# Changing a nanobody against an SH3 domain-containing protein

The target is an SH3 domain-containing protein from Ruthenibacterium lactatiformans.

Target sequence, possibly a single domain: MNTVTIGIVTDCLSLSIREEPDSDGKVIGTVDALSELMIDEGASNEDFYKVCTEAGVEGFCSKRYVAVRPKG

Starting nanobody, numbered sequentially along the chain: EVQLVESGGGLVQPGGSLRLSCAASGRTFSNYMMGWFRQAPGKGRELVASIGRSGTFTYYPDSVEGRFTISRDNAKRMVYLQMNSLRAEDTAVYYCAAGRFLRGEFVADYWGQGTQVTVSS

The two are predicted to dock like this:
Amino acid sequence: MNTVTIGIVTDCLSLSIREEPDSDGKVIGTVDALSELMIDEGASNEDFYKVCTEAGVEGFCSKRYVAVRPKG
Amino acid sequence: EVQLVESGGGLVQPGGSLRLSCAASGRTFSNYMMGWFRQAPGKGRELVASIGRSGTFTYYPDSVEGRFTISRDNAKRMVYLQMNSLRAEDTAVYYCAAGRFLRGEFVADYWGQGTQVTVSS
């Protein structure tokens, strides 16, 4: 069973990756526009995706700035 | 530098199961995504499973999804591939790889020597 969907950072110059899935969560990393992210939609909430960055940082980022590539 | 050694390959009947193991050496094992690739005679290597650093973010191509399961044990520096419902087309040399997620893909930095899996009546 695949748990990964791919997303791309859009509509910002950089996007904060947070320890918690809310806007007050501690920032633990950032990614630049057009970076690709692994997304676990099952661990995501209404407003935040659970993600893993190319640097291996696992955390949460706002869905507003992520375009999800449909798998089919 | 990471060294990878695969084991658990062999001969199995169609519909059977095998579990492959990959032992890693190196102090930074937990910093890598891990994956399994396979290469049939006359073909290129293809990714059959990958897994993120913490054991999450698993990926499988359609050809093996639902039949293969990757897992890892960071404390033991082990990666596993459980292969169920094996078919003749799964016959290949299976390689463990350590790498990174880059541009939407698993990119291998280190490879094992491979273990042969043969599915035959």

Every structure and binding outcome here comes from a computed prediction of the interface, not from measurement.

## F101N

Q: Binder F101, in CDR3, rests against target I6, E36, L37, M38 and E54. Is F101N expected to increase affinity for the target?

A: No; a decrease is expected, and the starting design remains the running best. The variant has no reliable pose. A polar amide probably suits the nonpolar patch around target M38 poorly.

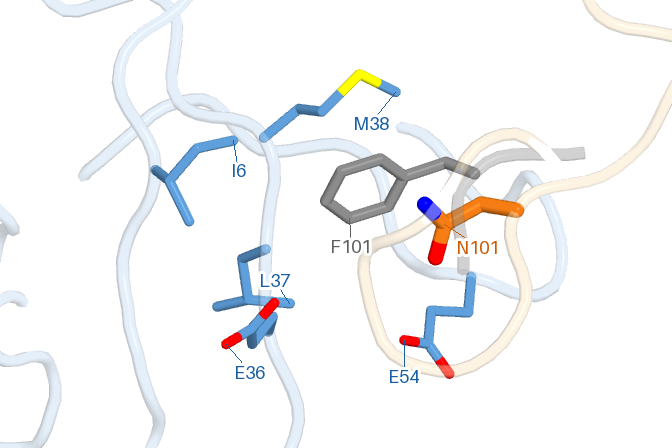
F101N overlaid on the earlier pose, with the old side chain gray, the new one orange, and target I6, E36, L37, M38 and E54 blue. Here and below, any dashes link polar atoms that lie close in one sampled model; the description keeps to bonds found in a majority of the models.

## G104S

Q: The backbone of binder G104, in CDR3, hydrogen-bonds to target E36. Is predicted binding up, down or flat after G104S?

A: Down, so glycine stays. The model cannot place this variant with confidence. A side chain here may crowd the loop or restrict its shape.

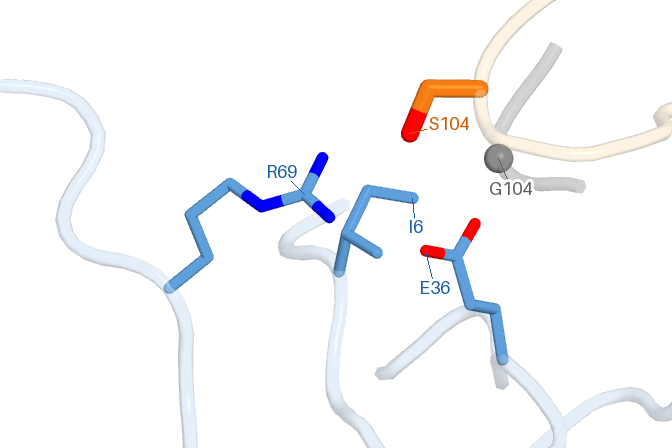
G104S overlaid on the earlier pose, near target I6, E36 and R69.

## Y59F

Q: Binder Y59, in CDR2, only grazes target N2 and K71. Does Y59F leave predicted binding intact?

A: Yes, and it improves it greatly, making this the running best. The pose shifts, and F59 settles against target N2, T3 and V4. Binder G55 and T56 gain hydrogen bonds to target E58 and K50 respectively, while some contacts with target M1 and M38 go. Removing the hydroxyl may let the ring sit closer without burying a polar group.

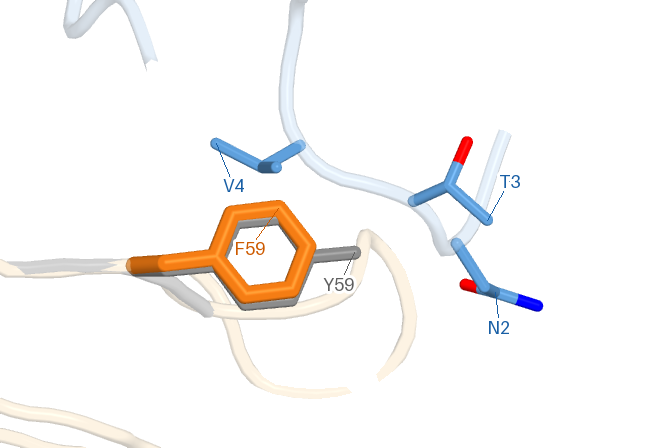
Y59F beside target N2, T3 and V4, with the old binder overlaid on the new pose.

## F57W+G104W

Q: Binder F57, in CDR2, nestles among target V4, M38, I39, D40, K50, V51, C52 and E58, while binder G104 now just brushes target V4 and I6. Is F57W+G104W likely to strengthen binding?

A: No, it is predicted to weaken it greatly, and both changes are dropped. In a shifted pose, W57 lacks the contacts with target V4 and I39, and W104 lies against target E36, L37, M38, T53 and E54. Binder G55 and T56 lose hydrogen bonds. Added bulk may displace CDR2, but neither change can be blamed alone.

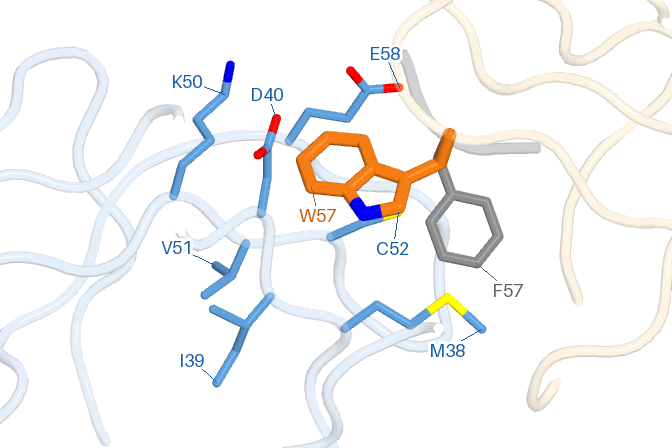
F57W near target M38, D40, C52 and E58, with the old binder overlaid on the new pose.

## F57Y

Q: Besides its ring contacts, binder F57 makes a backbone hydrogen bond to target E58. F57Y: keep or toss?

A: Toss; predicted binding worsens. Y57 retains that bond but loses touch with target V4, K50 and V51. This partly nonpolar site seems to have little room for a hydroxyl.

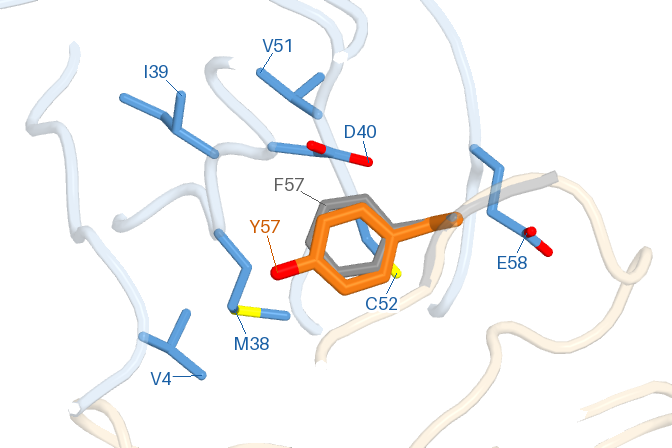
F57Y among target V4, M38, I39, D40, V51, C52 and E58.

## G55L+F59L

Q: In the binder's CDR2, the G55 backbone bonds to target E58, and F59 lies against target N2, T3 and V4. Is G55L+F59L expected to increase affinity?

A: No; a large decrease is expected, so the running best stands. No dependable pose emerges. Losing glycine's flexibility, the flat ring, or both could be responsible.

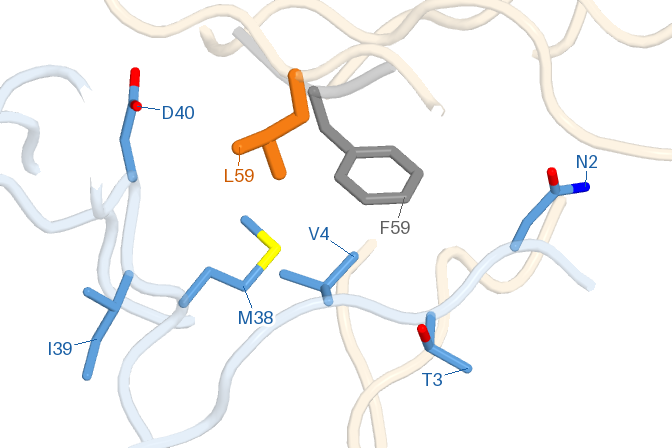
F59L near target N2, T3, V4, M38, I39 and D40.

## G55R

Q: Binder G55 reaches the acidic target E58 through its backbone. Is predicted binding up, down or flat after G55R?

A: Far down, and the change is discarded. R55 keeps the backbone bond but adds no salt bridge, and binder P61 loses contact with target N2. These small differences hardly explain the drop; the turn may need a backbone shape that favors glycine.

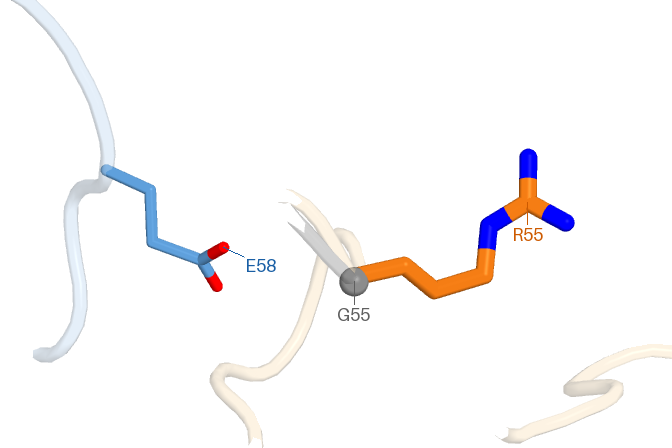
G55R beside target E58.

## T56G

Q: Binder T56, in CDR2, hydrogen-bonds to target K50 and E58, and its backbone also bonds to that glutamate. Does T56G leave predicted binding intact?

A: No, it impairs it severely, so threonine stays. The variant's placement is uncertain. Glycine lacks the hydroxyl that serves these charged partners, and probably loosens the loop too.

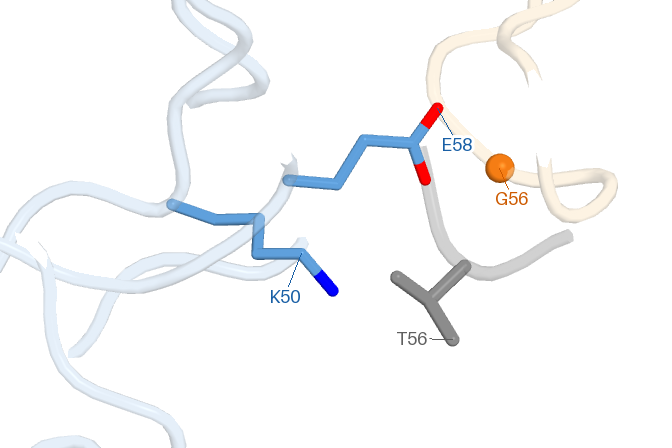
T56G beside target K50 and E58.

## G55Y

Q: Binder G55 has no side chain, only its backbone bond to target E58. Is G55Y likely to strengthen binding?

A: No, much weaker binding is predicted, with no trustworthy pose, and the running best is unchanged. Together with the leucine and arginine variants, this suggests that the turn tolerates bulky side chains poorly, whatever their chemistry.

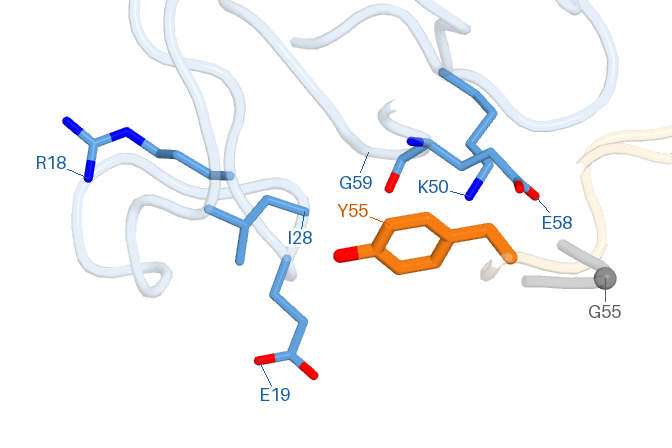
G55Y overlaid on the earlier pose, near target R18, E19, I28, K50, E58 and G59.

## S54E+F101A

Q: Binder S54, in CDR2, bonds to target E58 through both backbone and side chain, and binder F101 now leans only on target M38. S54E+F101A: keep or toss?

A: Either, since predicted binding is about the same; the pair is not carried forward. Binder E54 keeps the backbone bond and lies against target E58 despite their like charges. Binder A101 still touches target M38, now joined by binder M33. The ring at 101 appears dispensable, although the two changes may offset each other.

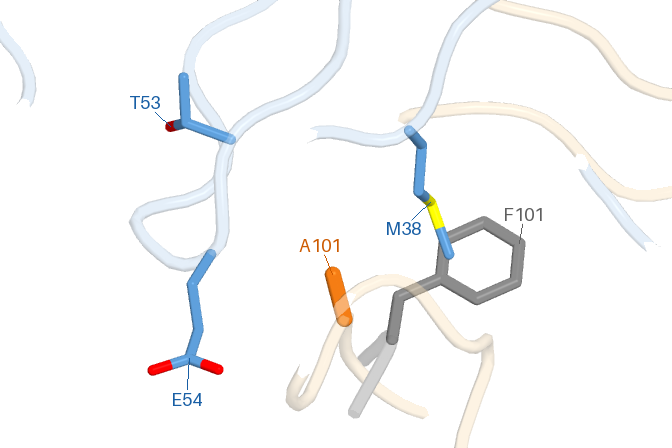
F101A near target M38, T53 and E54.

## F57L

Q: Binder F57 covers a broad patch that includes target M38, I39, V51 and C52. Is F57L expected to increase affinity?

A: No; a large decrease is expected, and phenylalanine stays. No convincing pose is found. Leucine is also nonpolar, so the site probably depends on the size and flat shape of the phenyl ring.

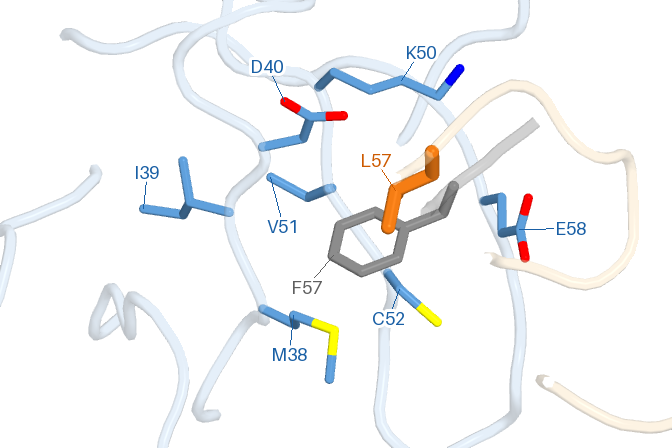
F57L among target M38, I39, D40, K50, V51, C52 and E58.

## S54F+G104D

Q: Binder S54 hydrogen-bonds to target E58, and binder G104 skims target V4 and I6. Is predicted binding up, down or flat after S54F+G104D?

A: Sharply down, without a reliable pose, and neither change is kept. The ring might crowd the CDR2 turn, or aspartate might sit badly near the acidic target surface. This variant cannot separate the two.

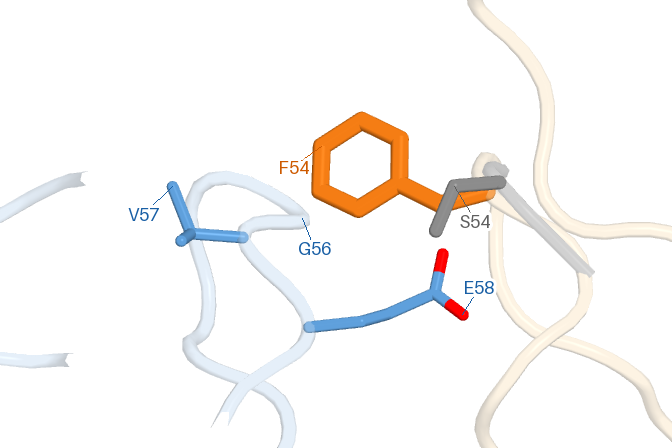
S54F overlaid on the earlier pose, near target G56, V57 and E58.

## S54R+F101L

Q: Binder S54 engages target E58, while binder F101 touches target M38. Does S54R+F101L leave predicted binding intact?

A: No, it impairs it greatly, and the running best stands. Arginine near a glutamate and leucine near a methionine both look reasonable, but with no dependable pose the cause remains unexplained.

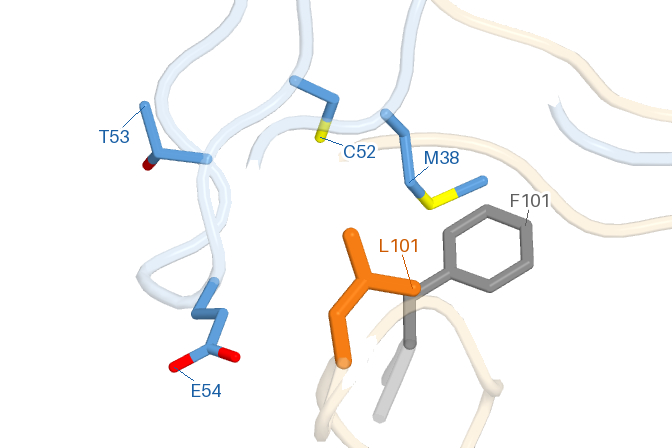
F101L near target M38, C52, T53 and E54.

## S50L+S54E

Q: Binder S50, in CDR2, has no lasting contact with the target, and binder S54 bonds to target E58. Is S50L+S54E likely to strengthen binding?

A: Yes, stronger binding is predicted, and this becomes the running best. The pose shifts: binder L50 and M33 meet target M38, binder T58 gains a backbone bond to target D40, and binder F101 reaches target I6. Binder E54 keeps its backbone bond to target E58, again with like charges close. Better nonpolar cover of target M38 is a plausible reason, though neither change is tested alone.

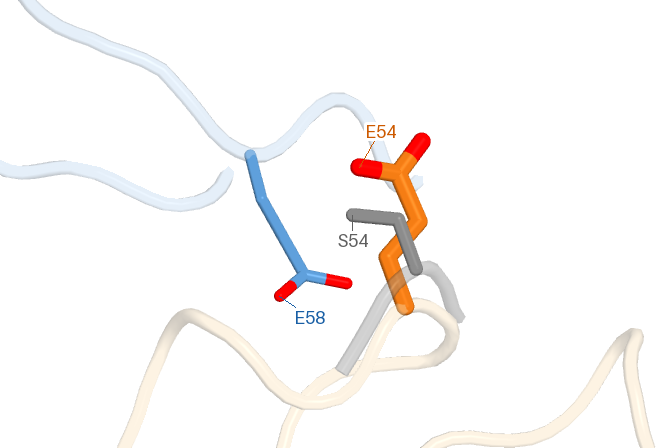
S54E beside target E58.

## F101P

Q: Binder F101 now spreads across target I6, E36, L37, M38, C52, T53 and E54. F101P: keep or toss?

A: Keep; predicted binding improves, giving a new running best. P101 touches just M38 and E54 of the target. Binder R53 regains a hydrogen bond to the backbone of target A55, while binder G104 loses one to target E36. The contacts alone do not explain the gain; proline may stiffen CDR3 while keeping the position nonpolar.

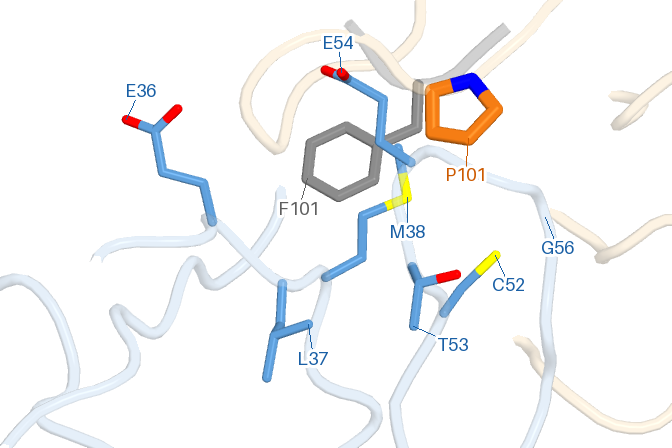
F101P near target E36, L37, M38, C52, T53, E54 and G56.

## L102G

Q: Binder L102, in CDR3, makes only glancing contact with target E54. Is L102G expected to increase affinity?

A: No; a large decrease is expected, so leucine stays. G102 merely brushes target M38 and E54. Binder M33 loses contact with target C52, and binder R53 loses its bond to target A55. Leucine may support a loop shape that flexible glycine cannot hold.

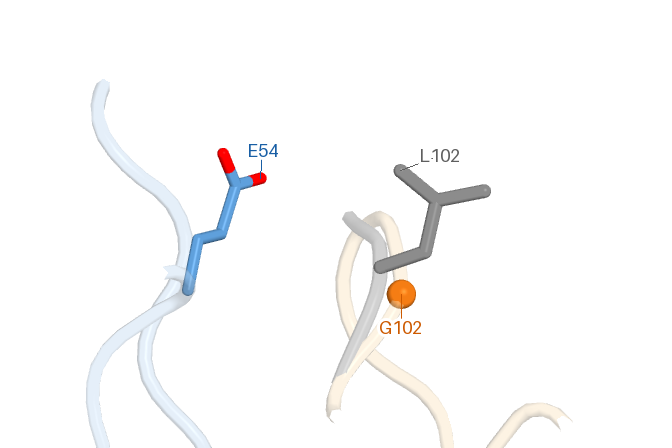
L102G beside target E54.

## T58H

Q: Binder T58, in CDR2, hydrogen-bonds to target D40 through both backbone and side chain. Is predicted binding up, down or flat after T58H?

A: Up, and the change joins the running best. Binder H58 keeps only the backbone bond, so the contacts do not account for the gain. Histidine may complement the nearby acidic surface, but that is speculation.

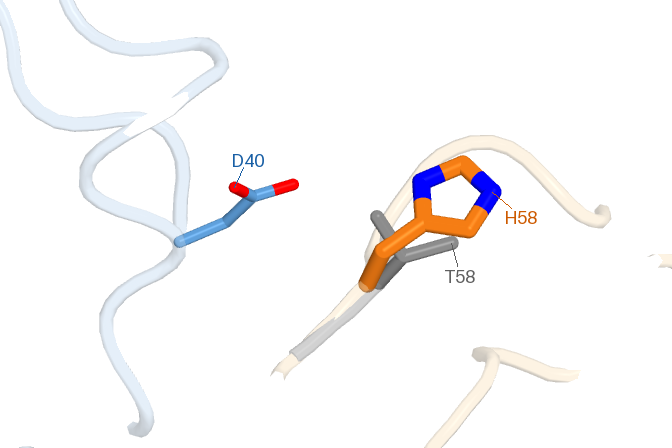
T58H beside target D40.

## The overall best design

The best design carries S50L+S54E+T58H+Y59F+F101P. It is predicted to bind far better than the starting nanobody, and its interface is modelled with confidence.

Final sequence: EVQLVESGGGLVQPGGSLRLSCAASGRTFSNYMMGWFRQAPGKGRELVALIGREGTFHFYPDSVEGRFTISRDNAKRMVYLQMNSLRAEDTAVYYCAAGRPLRGEFVADYWGQGTQVTVSS

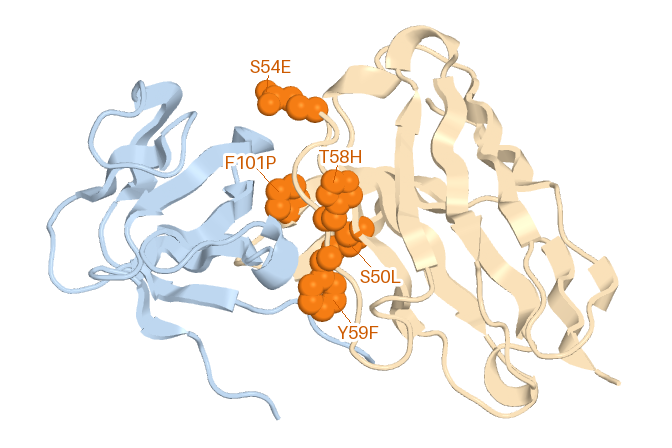
The whole final complex, with the target pale blue, the binder pale orange, and side chains that differ from the start as orange spheres.

## What this target wants from a binder

The predictions favor an interface led by CDR2. Binder residues 53 to 57 gather backbone hydrogen bonds around target E58, with glycine preferred at 55 and a threonine at 56 that also reaches target K50. Binder position 58 bonds through its backbone to target D40 and does better as histidine than threonine.

They also favor nonpolar cover for target M38, supplied by binder M33, L50, F57 and P101, although L50 is tested only alongside S54E. Phenylalanine is the best residue tried at binder positions 57 and 59, the latter lying against target T3 and V4. In the final CDR3, binder R103 adds a salt bridge to target E36.

In the binder, the predictions argue against hydroxyl-bearing rings at 57 and 59, leucine at 57, bulk at 55, glycine at 56 or 102, and asparagine at 101. Every variant replacing G104 fares worse, though only serine is tested alone. Charge matching is a poor guide near target E58: both arginine variants lose predicted affinity, while the best design carries a glutamate beside it.